Mutations in a nanobody directed at a PASTA domain-containing protein

The target is a PASTA domain-containing protein from Microbacteriaceae: MGGAVDSGIENLKGTAQKAVEDAAGEALNGAGITTDGTLPASFPAEVPLVPGTTRGGGAGPDGTGWVAQITVSGADQFAVAQRQLEAAGYTASGVDTDAESGFGTFTGAAYRVVLTVSTDSEGQAIATYVVTSV

The starting nanobody, numbered sequentially rather than by an antibody scheme, is: QVQLVQSGGGLVQAGGSLRLSCAASVRSFNFYLMGWYRQAPGKQRELVADIDGNGGTNYADSGKGRFTISRDNAKNTVYLQMNRLKPEDTAVYYCHAESLLLPRTDAWGQGTQVTVSS

Predicted starting complex, target first:
């Protein structure tokens, strides 16, 4: 069973794209995403984020969902982010990675995290964390 | 696969007004930076205006003060109101959607001709 992915860097698998969009839609419930270099003030501090430059994020109006986006050095940073979440007590499921992207769901005691790393046409990789309260 | 269907456009006298519309087939329209671009013959496609899911707008100088971008998130639609049109506004106008959630997920509308007669 493989998550075969086209070799292009924008080609996060269609099922993974849908999963991320659905999770973000539920998490943000109509709120948008900013790219102003800041995370929402309410973002849960106990959710560890992979090292990198904050691109932006969003927070849902109900206080139960968030998005964080971090610019990272490459798609290999999915594995770093996964290890970090697992060390913090999250259980991974549905992990699917290739040379240019990664996707997985991480469930902890308080939060569920849908994580993806994908690389844009300029070679810049973005880690996107969609966080919802359990 | 984002699909964008544009409407509006046409021929109008200088000083007149037009409203362009663009409907997007997306799940979460609020994650998209929506924009209008235009391309006159022999010129490069250039930004006219864009608007993020929270209503933040950005305008190019050429239409500032005359053009207004807006969006209706309930209808997945972005609009460009163009007032006091000039012959130099004549171009094909394109709707653009760019996902702020997923890199390299963007789409263009089919284009609509705007012709401003003097």
């Amino acid at each position: 069973m493989g998550g075969a992915v086209d070799s292009g860097i924008e080609n996060l698998k269609g099922t993974a794209q849908k999963a991320v969009e659905d999770a973000a839609g539920e998490a943000l419930n109509g709120a948008g995403i900013t790219t102003d270099g800041t995370l929402p003030a309410s973002f849960p501090a106990e959710v560890p984020l992979v090292p990198g430059t904050t691109r932006g994020g969003g927070a849902g109006p109900d206080g139960t969902g968030w998005v964080a986006q971090i610019t990272v050095s490459g798609a290999d940073q999915f594995a770093v982010a996964q290890r970090q979440l697992e060390a913090a007590g999250y259980t991974a499921s549905g992990v699917d990675t290739d040379a240019e992207s990664g996707f997985g769901t991480f469930t902890g005691a308080a939060y569920r995290v849908v994580l993806t790393v994908s690389t844009d046409s300029e070679g810049q990789a973005i880690a996107t964390y969609v966080v919802t309260s359990v | 696969q984002v699909q964008l269907v544009q409407s509006g456009g046409g021929l109008v006298q200088a000083g007149g007004s037009l409203r362009l519309s663009c409907a997007a087939s997306v799940r979460s329209f609020n994650f998209y930076l929506m924009g209008w671009y235009r391309q006159a013959p022999g010129k490069q496609r250039e930004l006219v205006a864009d608007i993020d899911g929270n209503g933040g707008t950005n305008y190019a100088d050429s239409g500032k003060g005359r053009f207004t971008i807006s969006r209706d998130n309930a209808k997945n639609t972005v609009y460009l109101q163009m007032n006091r049109l000039k012959p130099e506004d004549t171009a094909v106008y394109y709707c653009h959607a760019e996902s702020l959630l997923l890199p390299r997920t963007d789409a263009w509308g089919q284009g609509t001709q705007v012709t401003v007669s003097s």

All structures and binding effects here are predicted rather than measured, and they may be mistaken.

The first mutant is R27→W + S28→I, in the binder's CDR1. R27 forms a salt bridge with target D22 while lying near the like-charged K18, and S28 grazes target E21 and G25. The pair is predicted to weaken binding, so the starting design remains the parent. I28 rests on target G25, but W27 hardly reaches the surface, and binder N30 and N54 lose their hydrogen bonds to the target backbone. The missing salt bridge may contribute, though the mutations cannot be separated.

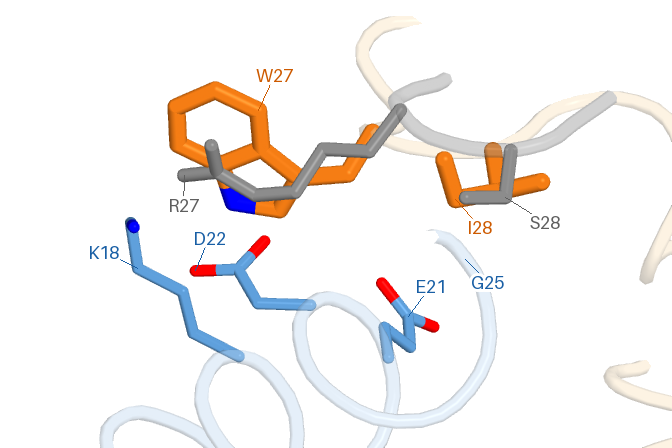
R27→W + S28→I beside target K18, E21, D22 and G25, with old side chains in gray, new ones in orange and target residues in blue. In every panel, a dashed line is a polar contact in that particular model; some don't hold up in repeat predictions, and the text doesn't count them.

L101→R changes a CDR3 leucine that lies against target V20, E21, A24 and I33 and hydrogen-bonds through its backbone to Q69. The predicted loss is large. The mutant cannot be placed reliably on the target, plausibly because a long, charged side chain is costly to bury in this largely nonpolar patch.

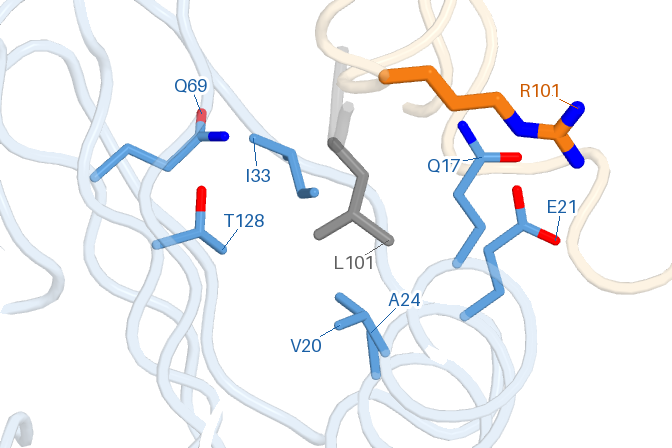
L101→R, laid onto the parent's pose, among target V20, E21, A24, I33 and Q69.

F31→N replaces a CDR1 ring that spans target A24, G25, L28 and I33. This mutant is predicted to bind worse. Of those partners N31 keeps only I33, and a new hydrogen bond from binder Y32 to target E21 apparently fails to repay the lost nonpolar contact.

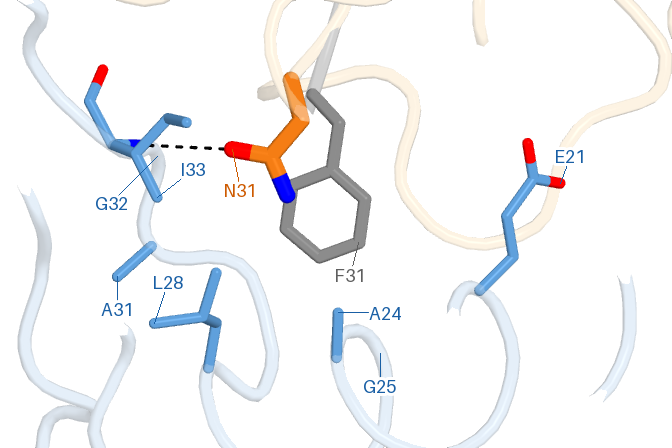
F31→N with target A24, G25, L28 and I33.

In CDR3, R104→I removes an arginine that leans on target D120. The mutation is predicted to be neutral and is not kept. I104 touches target S118 and T119 as well as D120, while binder L102 slips off target V20, so gains and losses may cancel.

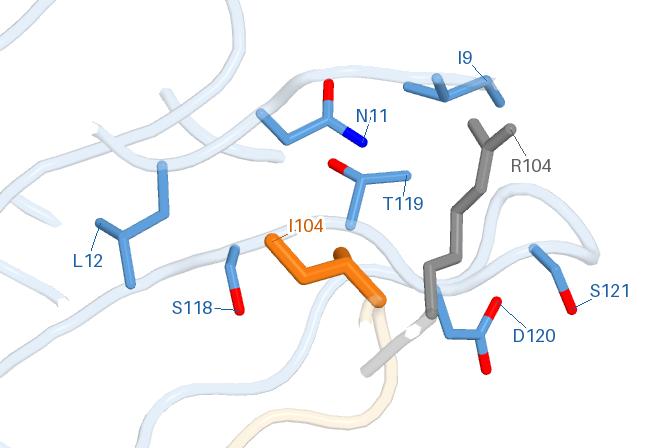
R104→I with target S118, T119, D120 and S121.

F31→R + L102→I alters both the ring covering target A24, G25, L28 and I33 and a CDR3 leucine touching target Q17, V20 and E21. The combination is expected to hurt. R31 retains only I33, I102 trades target E21 for L12, and binder R27 loses its salt bridge. Charge probably suits the ring's nonpolar site poorly, but either mutation could be responsible.

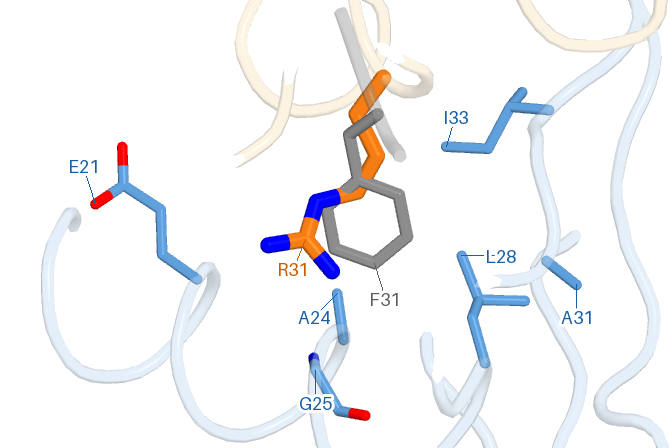
F31→R with target A24, G25, L28 and I33.

F31→L + L102→R + R104→G changes the same two sites along with the arginine on target D120. It is predicted to be deleterious. L31 reaches only target I33 and G104 makes little contact, although R102 gains a salt bridge to target E21 and a hydrogen bond to Q17. These polar links may be worth less than the packing given up.

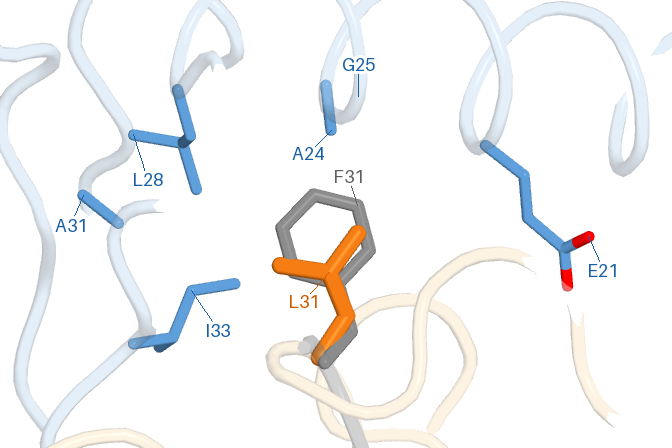
F31→L with target A24, G25, L28 and I33.

F31→Y adds a hydroxyl to the ring that sits on target A24, G25, L28 and I33. The result is a predicted loss. Y31 keeps all these partners and hydrogen-bonds to the G25 backbone, while binder L102 leaves target V20 and E21 for T116. Accommodating the hydroxyl may shift the binder at the expense of CDR3.

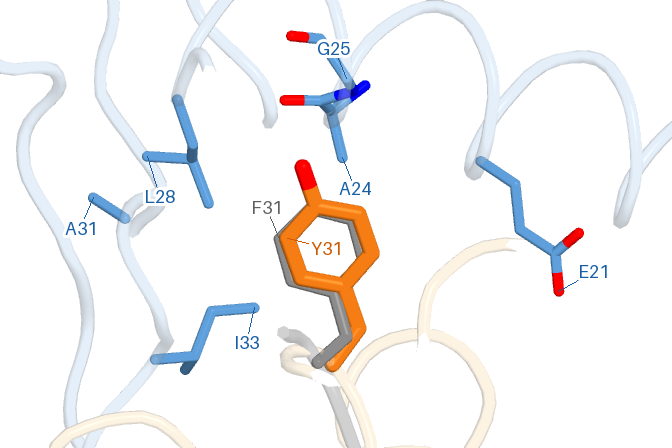
F31→Y with target A24, G25, L28 and I33.

L100→M + L101→Y + P103→V reshapes CDR3. In the parent, L100 touches target I33 and its backbone bonds to R55 and Q69, L101 occupies the patch around target V20 and A24, and P103 meets target D120 and I126. The mutant is predicted to bind far worse. No dependable model of the complex emerges; crowding by tyrosine at 101 is one possible cause among several.

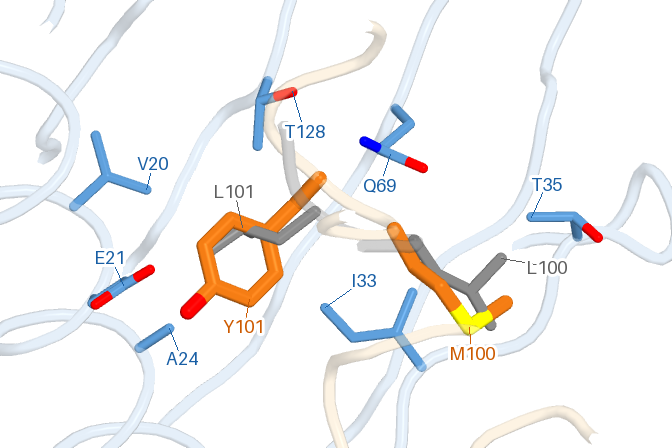
L100→M + L101→Y with target V20, A24, I33, T35 and Q69.

N30→H + L100→T changes the leucine on target I33 and a CDR1 asparagine that touches target G30 and bonds to the A31 backbone. The pair is predicted to weaken binding greatly. Again the binder's placement is uncertain, so contacts offer no explanation, though threonine has less nonpolar surface than leucine and histidine may not reproduce the asparagine's hydrogen bond.

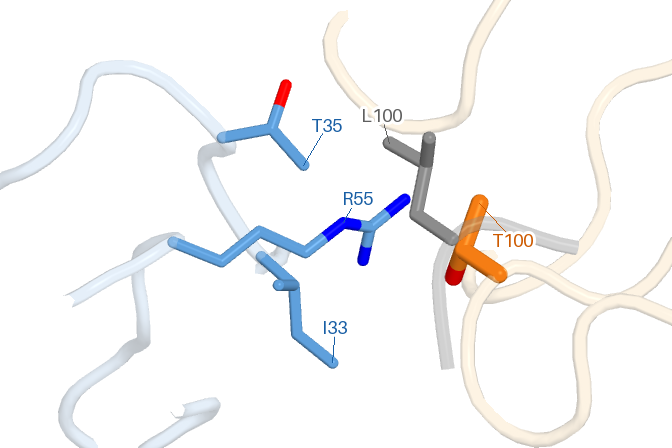
L100→T with target I33, T35 and R55.

S28→Y enlarges the CDR1 serine that only brushes target E21 and G25. It is predicted to strengthen binding, and this mutant becomes the parent. Y28 lies across target E21, D22 and G25 and hydrogen-bonds to D22. Glycine has no side chain, so G25 probably leaves room on the helix for a flat ring.

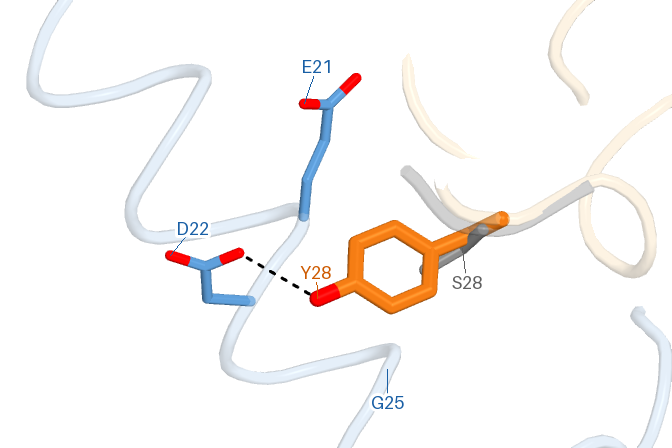
S28→Y with target E21, D22 and G25.

On this parent, F31→L + D106→E replaces the ring on target A24, G25, L28 and I33 and a CDR3 aspartate with no lasting target contact. The pair is predicted to be beneficial, and both mutations are carried forward. L31 touches only I33, and E106 finds no steady partner, so the contacts do not explain the result. Since F31→L also appears in an earlier predicted loss, its effect may depend on the accompanying residues.

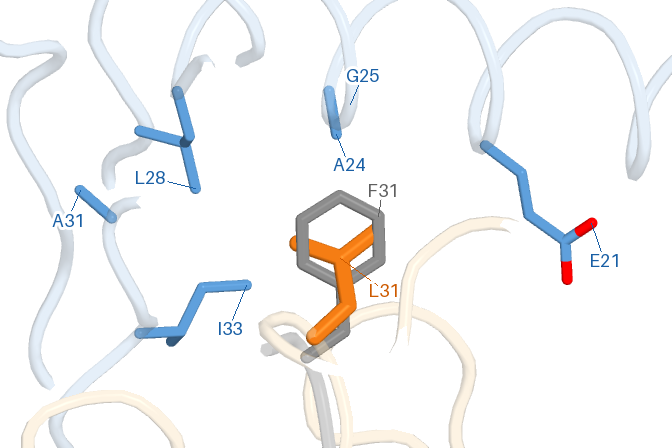
F31→L with target E21, A24, G25, L28 and I33.

N30→L + P103→L removes the asparagine bonded to the backbone of target A31 and the proline resting on target T119, D120 and I126. Together they are expected to hurt. L103 adds packing and a backbone hydrogen bond with target S118, but L30 keeps only its contact with target G30, and binder Y28 loses its bond to target D22. The hydrogen bonds lost from CDR1 are a plausible cause.

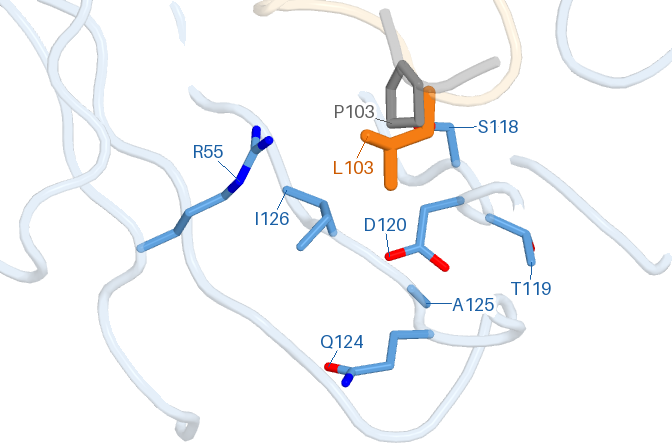
P103→L with target S118, T119, D120 and I126.

L101→W + R104→D changes the leucine on target V20, E21, A24 and I33, and the arginine that here touches target D120 and forms a salt bridge with target E100. A large loss is predicted. W101 abandons A24 and I33 and reaches toward target Q17, while D104 bonds to the backbone of target S121 but forfeits the salt bridge. Tryptophan may be too bulky for the patch, and an acid beside D120 may add repulsion.

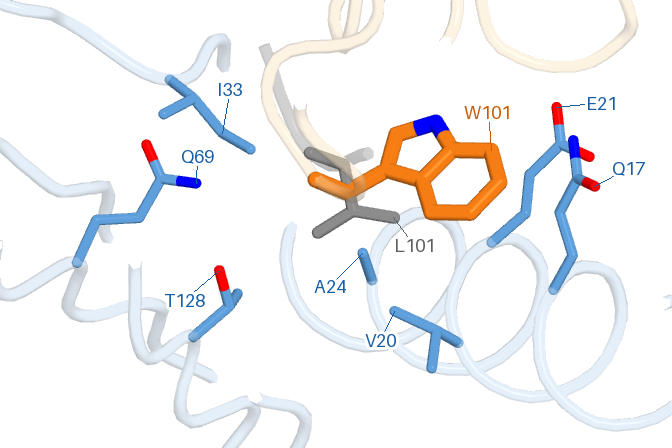
L101→W with target Q17, V20, E21, A24 and I33.

L101→I moves the branch point of that same leucine on target V20, E21, A24 and I33. The mutant is predicted to bind better and becomes the parent. I101 keeps the nonpolar partners and releases E21, while D52 in the binder's CDR2 gains contact with target T34 and hydrogen bonds to T35. A different shape at the same size may let the binder settle more favorably.

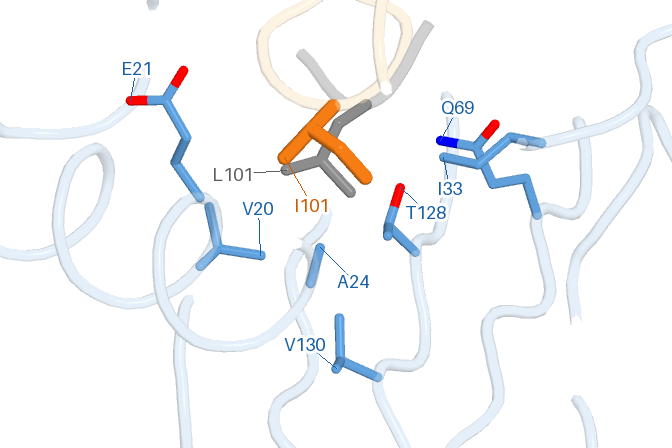
L101→I with target V20, E21, A24 and I33.

D52→N + G56→N + P103→L spans CDR2 and CDR3. D52 holds target T34 and T35, G56 has no regular partner, and P103 touches target T119 and D120. The set brings a predicted gain and is kept whole. L103 additionally reaches target I126, and its backbone bonds to target E10, whereas N52 and N56 only skim the surface. Leucine supplies a backbone NH that proline lacks, which may help, but P103→L also occurs in an earlier predicted loss and cannot take sole credit.

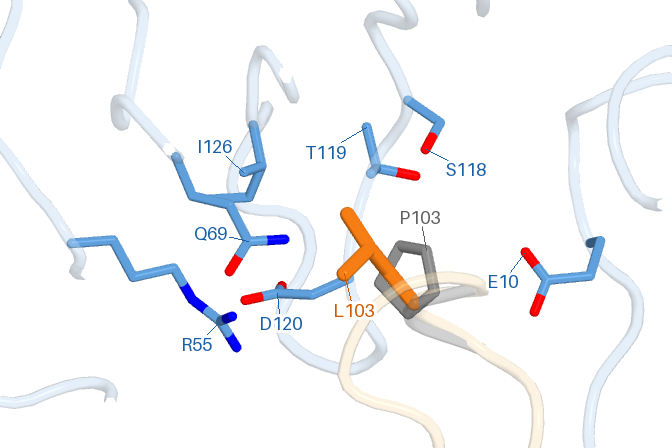
P103→L with target E10, T119, D120 and I126.

Y32→R + L102→P + L103→V changes a CDR1 tyrosine that grazes target E21, the leucine on target E10, Q17 and E21, and the leucine on target T119, D120 and I126. It is predicted to be strongly deleterious. R32 forms a salt bridge with E21, but binder residues 102 to 104 all lose hold of target E10, and V103 leaves T119 and D120. Proline and valine both restrict the backbone and may distort the loop.

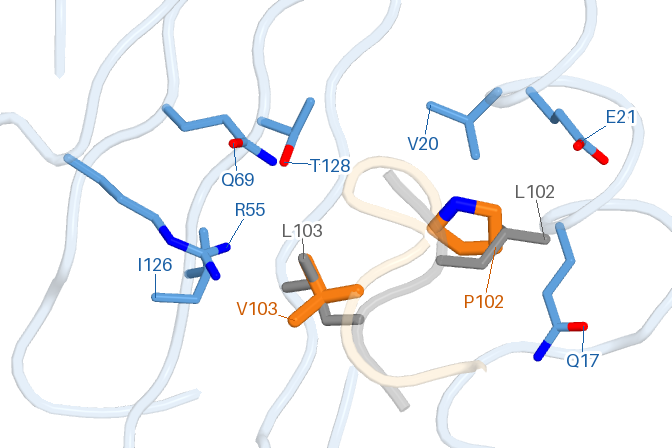
L102→P + L103→V with target Q17, V20, E21 and I126.

The best design overall carries S28→Y + F31→L + D52→N + G56→N + L101→I + P103→L + D106→E. It is predicted to bind far better than the starting nanobody, and its interface is modelled with confidence.

Its sequence is: QVQLVQSGGGLVQAGGSLRLSCAASVRYFNLYLMGWYRQAPGKQRELVADINGNGNTNYADSGKGRFTISRDNAKNTVYLQMNRLKPEDTAVYYCHAESLILLRTEAWGQGTQVTVSS

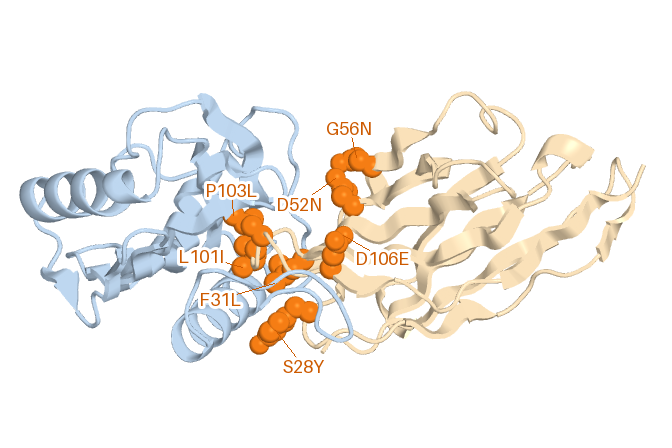
The whole final complex, with the target in pale blue, the binder in pale orange and side chains that differ from the start as orange spheres.

The predictions favor a binder that covers the target's V20, A24 and I33 with medium-sized nonpolar side chains: isoleucine at 101, supported by leucines at 100 and 31. Phenylalanine also serves at 31, and leucine there is never tested alone. In CDR1 they favor tyrosine at 28 over target G25, arginine at 27 paired with target D22, and asparagine at 30 bonded to the target backbone, as N54 is in CDR2. In CDR3, leucines at 102 and 103 reach target Q17 and E21 and the surface from T119 to I126, respectively, while the backbone from 103 to 106 bonds to target S7 and E10.

The clearest things to avoid are arginine at binder position 101 and asparagine or tyrosine at 31, each predicted to weaken binding by itself. Aromatic rings at 101, proline at 102, an acid at 104 and replacements of R27, N30 or L100 also look unfavorable, though that evidence comes only from combined mutations. A new hydrogen bond or salt bridge is not expected to help if existing packing is lost along the way.